The target was a bacterial DUF86 domain-containing protein: MKDRYIFIAAALESIELIQSYIEGYDLTGFLADRKTQDAVIRNLEIIGQALKDFGIETLLAEQPNMPWREIAGMRNVLAHEYLGVDSVMVWETVQTHLDTLQQALETIMEQPNL

The starting binder was a nanobody, numbered here sequentially along its chain: QVQLQESGGGLVQAGGSLRLSCTTSGLTEFIILTSWFRQAPGEEREFVGAIRWRSGSTDYADSVKGRFTISRDNAKNTFYLQMNSLKTEDTAVYYCAAGLLYGSRNEEYYDYWGQGTQVTVSS

The two are predicted to dock like this:
Amino acid sequence: MKDRYIFIAAALESIELIQSYIEGYDLTGFLADRKTQDAVIRNLEIIGQALKDFGIETLLAEQPNMPWREIAGMRNVLAHEYLGVDSVMVWETVQTHLDTLQQALETIMEQPNL
Amino acid sequence: QVQLQESGGGLVQAGGSLRLSCTTSGLTEFIILTSWFRQAPGEEREFVGAIRWRSGSTDYADSVKGRFTISRDNAKNTFYLQMNSLKTEDTAVYYCAAGLLYGSRNEEYYDYWGQGTQVTVSS
Repeated sequence: MKDRYIFIAAALESIELIQSYIEGYDLTGFLADRKTQDAVIRNLEIIGQALKDFGIETLLAEQPNMPWREIAGMRNVLAHEYLGVDSVMVWETVQTHLDTLQQALETIMEQPNL
Repeated sequence: QVQLQESGGGLVQAGGSLRLSCTTSGLTEFIILTSWFRQAPGEEREFVGAIRWRSGSTDYADSVKGRFTISRDNAKNTFYLQMNSLKTEDTAVYYCAAGLLYGSRNEEYYDYWGQGTQVTVSS
């Protein structure tokens, strides 16, 4: 149980990396920077996999008002868009969800399931 | 989970107008893109249009551009398809769809779907 909390920590680290990479950007700047886009996409995939490895059913029990299944599935979605990931959608996903996800994971880290 | 429910379908004469509604419930704060698709009998489901929930920007299939308008009412968790200058080839079952983290013109990327509402345009 407590060993798998390394996956929550990994997801939080990837969230912080994304926040750092896009610091100071608006959408226009993000769309012009392919290297930052690729780094953000990679970290979204890491987040999805880390949450899957932690256990989606446990996440649902702890924070039922989060779309954990969809977050965990994002790796597959982004991988299937191999030639044409929609970077506007990536930006909007980050802007809409990343802070809420971070807060939910921090709450889980503070109150570990016994 | 998100539930979607279409309403407003029916029979209308060519050149007429019709407004479809899609009401969303559940984890609606996580919706990033909503779309309308349609399927005529014996055909593949096709994209009609989409609205991005953060920016409000819209995208339309060429076949409906200038005639159809998508809008959203954030207070009611509802989005709409206003269909003007209807043609008989617009006859189809219309579906609303919602993507929580990703979506596109490709129907495979939508997480949640309504059951569909029939629109019939008579000559």

The site was mostly helical. The binder's CDR1 lay across target Pro67, Met89 and His97, its CDR2 faced Glu92, and its CDR3 reached from Glu70 to Asp86. Every structure and every effect of a mutation was inferred by computation, with nothing measured. Each design was compared with the template, the best sequence up to that point.

The first design carried F30Y, L100I, D111E and Y112F, and its predicted affinity decreased. In the template, binder Phe30 and Leu100 both touched target Pro67 and made backbone hydrogen bonds to His97, while binder Tyr112 hydrogen-bonded to target Glu70. Phenylalanine lacks the hydroxyl for that bond, but the model could not place this variant reliably, so the cause stayed open.

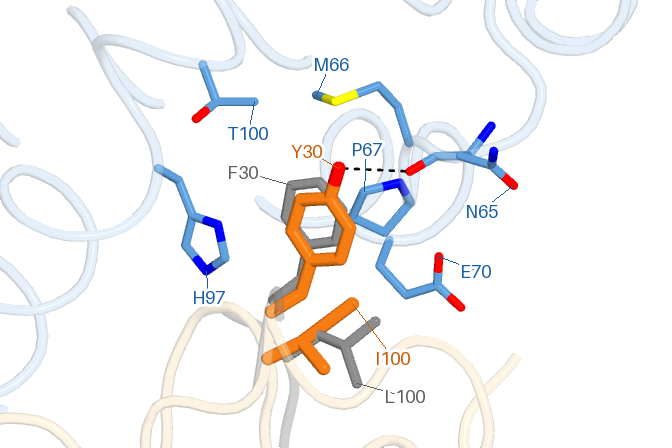
F30Y and L100I near target Pro67, Glu70 and His97, with old side chains gray, new ones orange and target residues blue. These views use one predicted model apiece and draw its polar contacts as dashes; the description keeps to bonds found in a majority of the models.

For F30Y, I32G, R54K and L100F, the model expected binding to fall sharply. Binder Ile32 had rested against target Met89, Glu92 and Thr93, and binder Arg54 had hydrogen-bonded to target Gln95. Glycine removed the side chain at 32, a plausible cost, though no dependable complex emerged to confirm it.

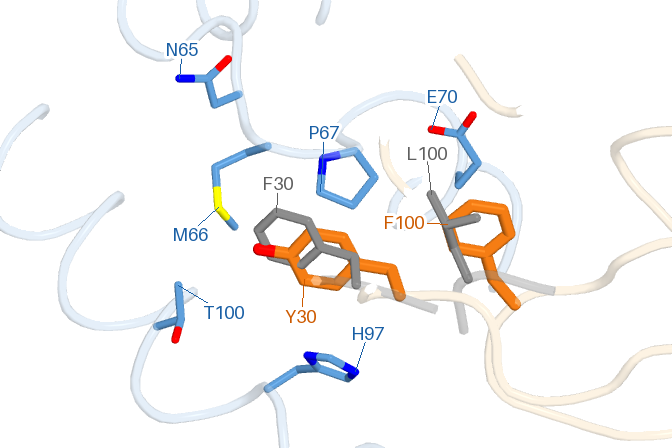
F30Y and L100F near target Met66, Pro67 and His97.

Here is what E108K did in CDR3: it kept predicted affinity about unchanged. Despite the charge reversal, neither side chain held a lasting contact with the target.

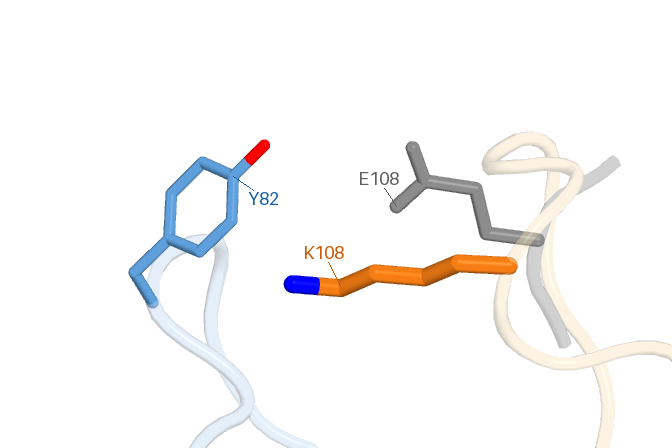
E108K beside target Tyr82.

Following S55R and L101V, the binder was predicted to bind more strongly, and this became the template. In CDR2, Ser55 had only grazed target Glu92, whereas the longer arginine lay against both Glu92 and the target's Leu27. In CDR3, Val101 traded side-chain contact with target Thr93 for Met74 and kept its backbone hydrogen bond to Thr93. The gain came even though binder Arg52 lost its salt bridge to Glu92, and either mutation could have been responsible.

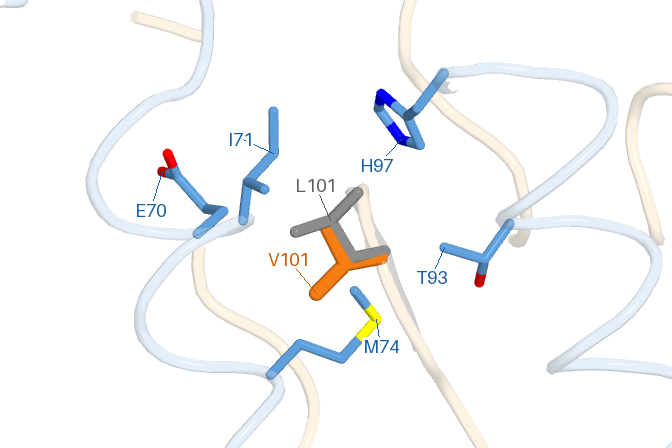
L101V among target Glu70, Ile71, Met74, Thr93 and His97.

Upon T34M, the modelled complex formed about as readily. This CDR1 position stayed clear of the target with either residue, and the template was retained.

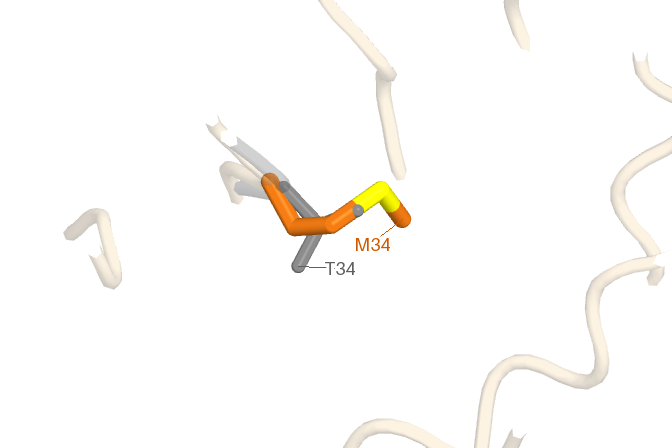
T34M, with no target residue close enough to draw.

The next design combined T34M, R52L, Y102F and E108K; its predicted affinity increased, making it the template. In CDR3, Tyr102 had hydrogen-bonded to the backbone of target Asp86. Phe102 instead settled among target Leu44, Met74, Val77, Leu78, Val85, Met89 and Val90, with a backbone hydrogen bond to Thr93. Shedding the hydroxyl may have let the ring enter this hydrophobic pocket.

Binder Leu52 gave up a salt bridge to target Asp86 but stayed against Met89. Binder Lys108 now paired with target Glu81, while Met34 remained out of contact. The pocket was an attractive explanation, but this design could not apportion the credit.

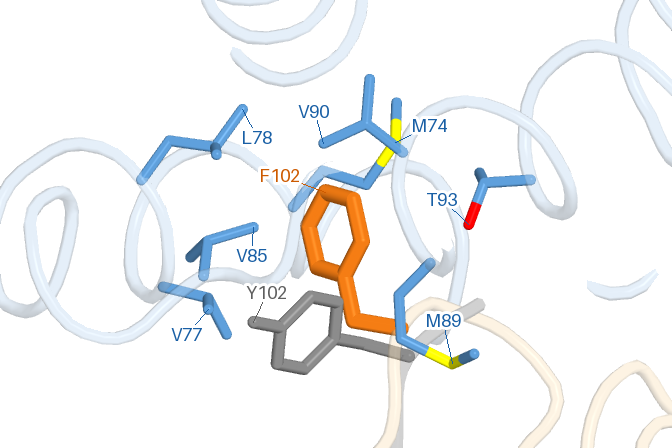
Y102F among target Met74, Val77, Leu78, Val85, Met89 and Val90.

For Y112E, the model expected binding to fall. At the end of CDR3, Tyr112 had leaned on target Glu70 and hydrogen-bonded to it. Glutamate put a negative charge beside that acid, where binder Asp111 already sat, so repulsion probably compounded the lost contact.

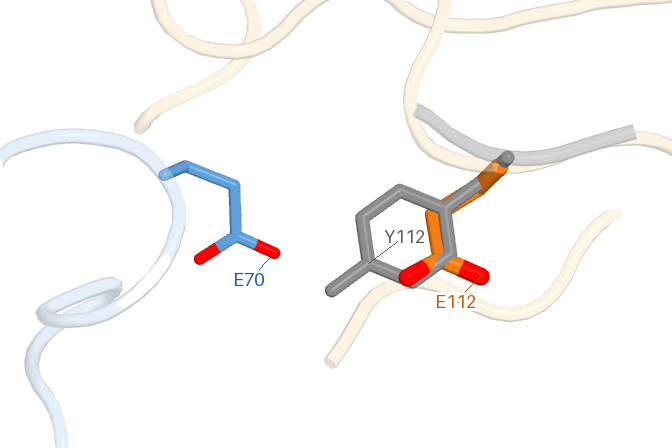
Y112E beside target Glu70.

W53S, in CDR2, raised predicted affinity and was carried forward. Neither tryptophan nor serine engaged the target steadily, and elsewhere binder Val101 lost touch with target Ile71. The contacts did not explain the improvement.

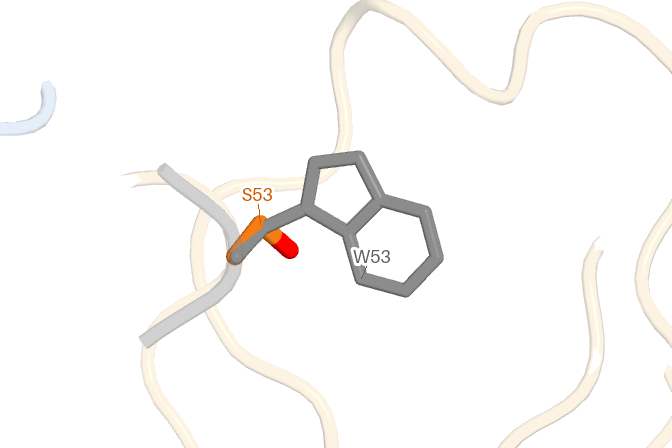
W53S, with no target residue close enough to draw.

Following R55W, the binder was predicted to bind much more weakly. Its Arg55 had stretched along target Leu27 and Glu92, offering a flexible chain and a positive charge near the acid. A rigid, neutral ring presumably suited that spot poorly, although the resulting structure was too uncertain to inspect.

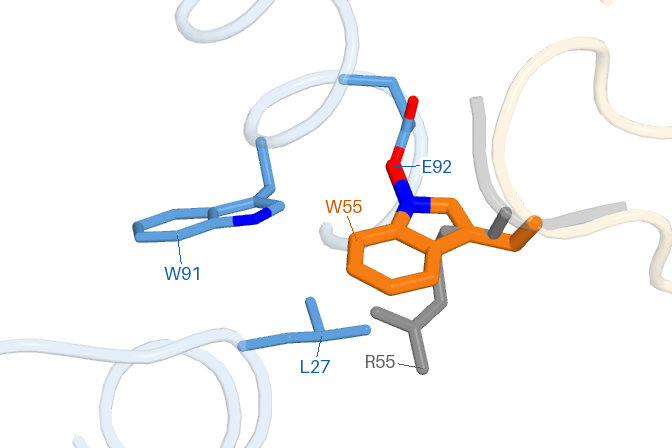
R55W near target Leu27, Trp91 and Glu92.

Upon L27M in the binder's CDR1, the computed complex formed about as readily. Leucine had touched target Asn65, and methionine reached Met66 and Pro67 as well. The wider contact with this loop brought no clear benefit, so leucine stayed.

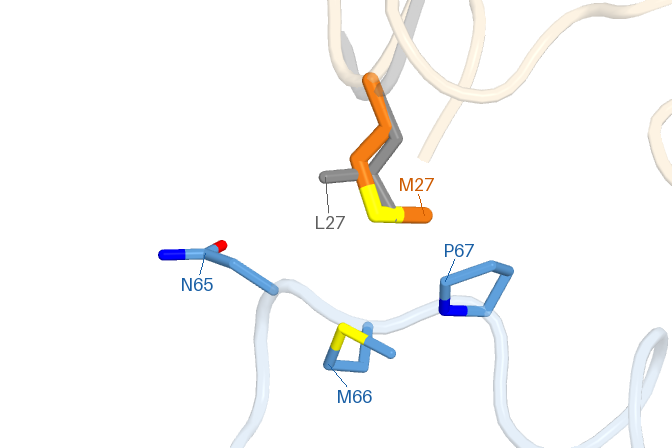
L27M beside target Asn65, Met66 and Pro67.

With L33I, L52G, L100S and Y109G, predicted affinity decreased steeply. Binder Leu33 and Leu52 had covered target Met89, binder Leu100 had met target Pro67 and Glu70, and binder Tyr109 had touched target Val77 and hydrogen-bonded to Glu81. Stripping so much side chain from all three loops probably cost too much buried surface, but the model found no trustworthy arrangement.

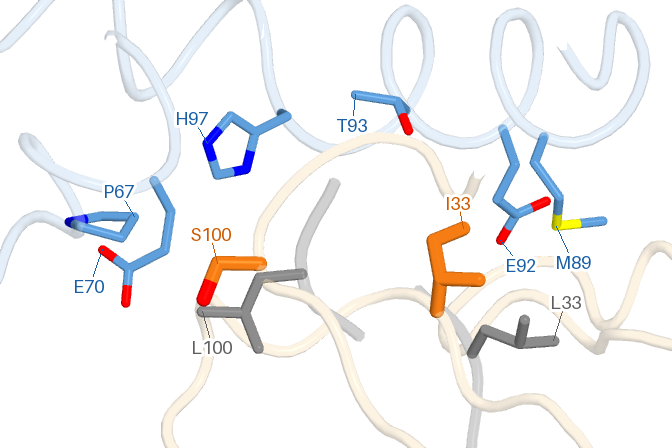
L100S and L33I near target Pro67, Glu70, Met89 and His97.

For L52R and V101L, which restored two starting residues, the model expected binding to fall a long way. Binder Arg52 touched target Val88 and Met89, but lost leucine's contact with Glu92 and did not recover its old salt bridges. Binder Leu101 added contact with target Thr93, while binder Arg55 came away from the target's Leu27. An unpaired charge at 52 may have been costly, though the two reversions were not separated.

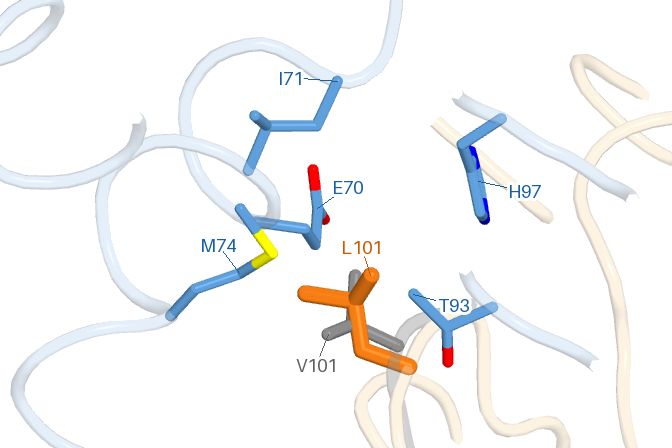
V101L among target Glu70, Met74, Thr93 and His97.

L33A, in CDR1, left predicted affinity about the same and was not kept. Alanine only brushed target Met89, where leucine had made firm contact, and the backbone hydrogen bond to target Thr93 passed from binder Phe102 to Val101. The bulk at 33 appeared dispensable.

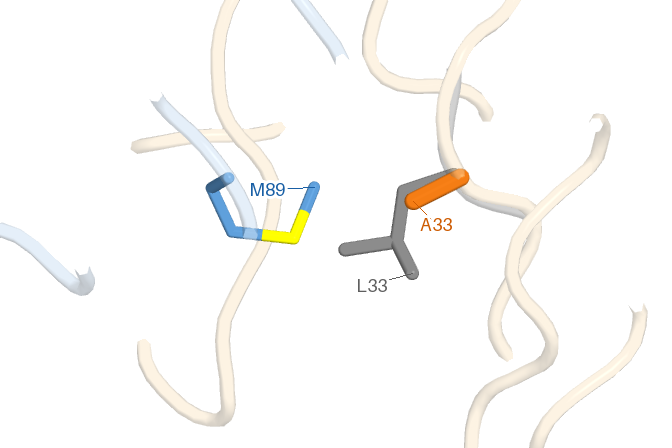
L33A beside target Met89.

Following G99A, the binder was predicted to bind more strongly, giving a new template. Neither residue at this CDR3 position made steady contact, but nearby Val101 gained contact with target Thr93. Alanine restricts a backbone more than glycine does, so it may have steadied the loop.

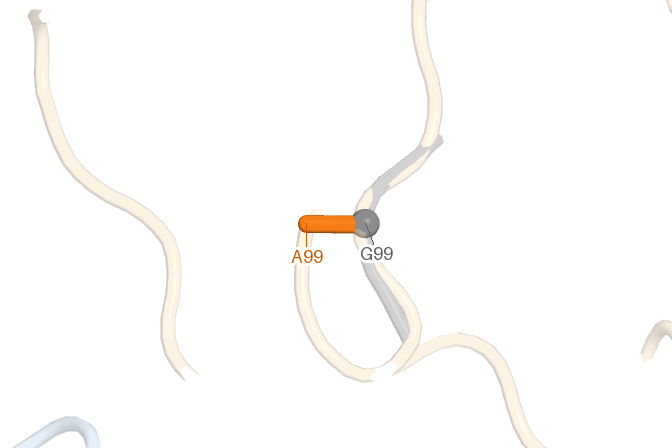
G99A, with no target residue close enough to draw.

Upon I32L, L52R, S53Q and R55S, the modelled complex formed less readily. Binder Leu32 kept isoleucine's partners and added target Met89, and binder Gln53 stayed out of contact. However, binder Arg52 exchanged target Met89 and Glu92 for Val88, and binder Ser55 let go of the target's Leu27 and Glu92. That weakened CDR2 grip was the likeliest cause.

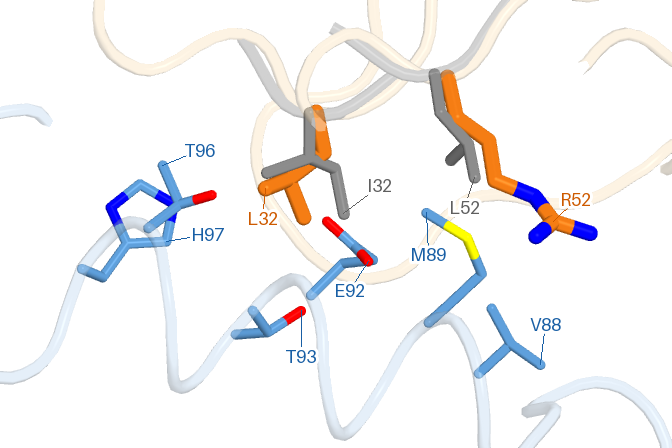
I32L and L52R near target Val88, Met89, Glu92 and Thr93.

With L100I alone, predicted affinity roughly matched the template's, and leucine was retained. Isoleucine preserved the contacts with target Pro67 and Glu70 and the backbone hydrogen bond to His97. This suggested that L100I had not by itself caused the first design's decline.

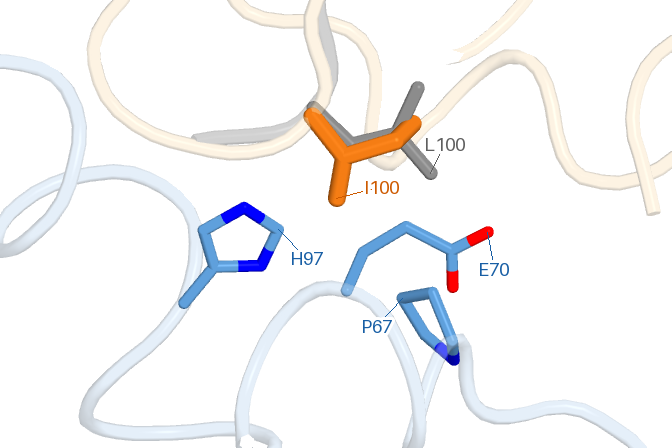
L100I beside target Pro67, Glu70 and His97.

For F102A, the model expected binding to fall. Alanine kept the backbone hydrogen bond to target Thr93 but left the pocket around Met74, Val77, Leu78 and Val90 unfilled. This single mutation pointed to the ring's hydrophobic burial as a contribution in its own right.

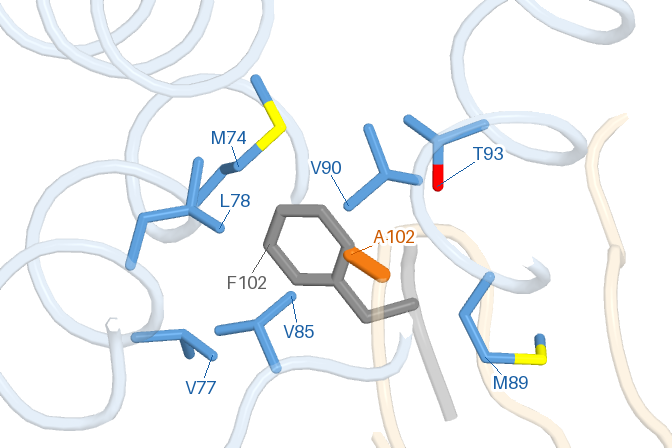
F102A among target Met74, Val77, Leu78, Val90 and Thr93.

I32T lowered predicted affinity greatly. In CDR1, Ile32 had lain against target Glu92, Thr93 and Thr96. Threonine touched Met89 and Glu92 and hydrogen-bonded to His97, but lost both target threonines. Binder Phe102 also lost its contact with target Met74 and its hydrogen bond to Thr93. The new polar bond apparently could not replace a larger nonpolar side chain, which may also have helped to seat CDR3.

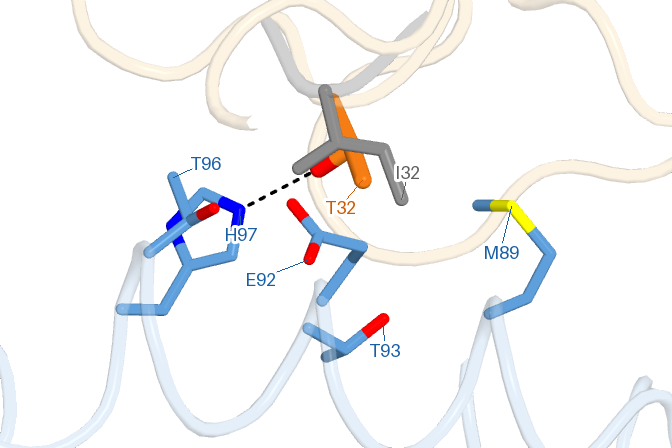
I32T near target Glu92, Thr93, Thr96 and His97.

Following I32A and F102W, the binder was predicted to bind far more weakly. Alanine shortened the side chain that had met target Thr93 and Thr96, and tryptophan may have been too large for phenylalanine's pocket. With no reliable structure, neither could be blamed alone.

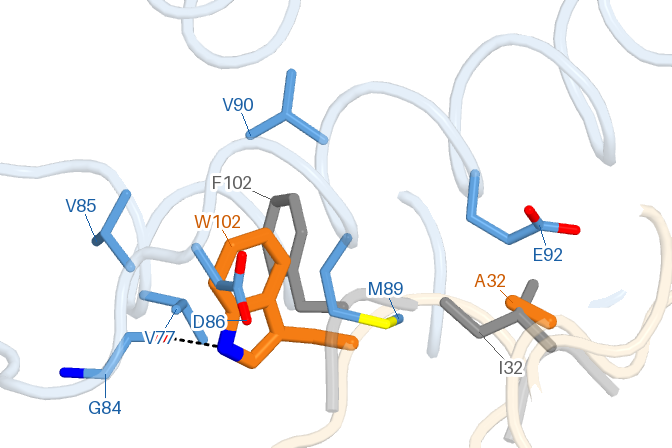
F102W and I32A near target Val77, Val85, Met89, Val90 and Glu92.

The best design overall was therefore the template established by G99A. It carried T34M, R52L, W53S, S55R, G99A, L101V, Y102F and E108K, had a confidently modelled interface, and was predicted to bind far better than the starting nanobody.

Its sequence was: QVQLQESGGGLVQAGGSLRLSCTTSGLTEFIILMSWFRQAPGEEREFVGAILSRRGSTDYADSVKGRFTISRDNAKNTFYLQMNSLKTEDTAVYYCAAALVFGSRNEKYYDYWGQGTQVTVSS

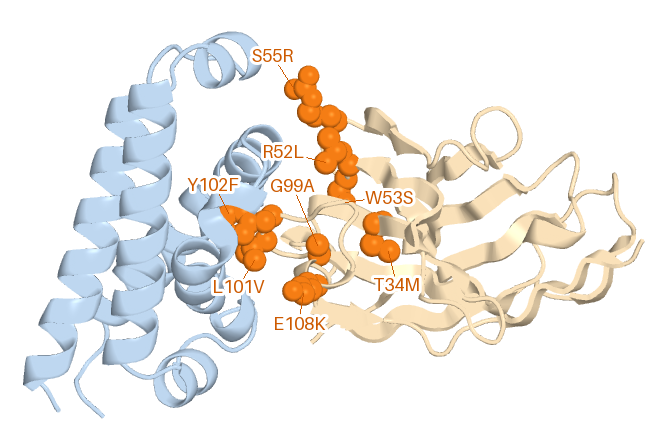
The final complex, with the target pale blue, the binder pale orange and side chains that differ from the start as orange spheres.

So what did this target want? The predictions favored a hydrophobic core, with binder Phe102 in the pocket lined by target Met74, Val77, Leu78 and Val90, and a sizeable aliphatic residue, binder Ile32, against target Thr93 and Thr96. Around the core, they favored binder Arg55 beside target Glu92 and binder Tyr112 hydrogen-bonded to target Glu70. Leucine at binder position 52 and valine at 101 were preferred too, though only ever tested alongside other mutations. Away from direct contact, serine at 53 and alanine at 99 helped.

Binder Phe30 and Tyr109 sat in the interface but were never changed alone, while positions 27, 33 and 100 tolerated the single substitutions tried. The predictions argued against shrinking the side chain at 102, putting a small or polar residue at 32, placing tryptophan at 55, or bringing another acid up to the target's Glu70.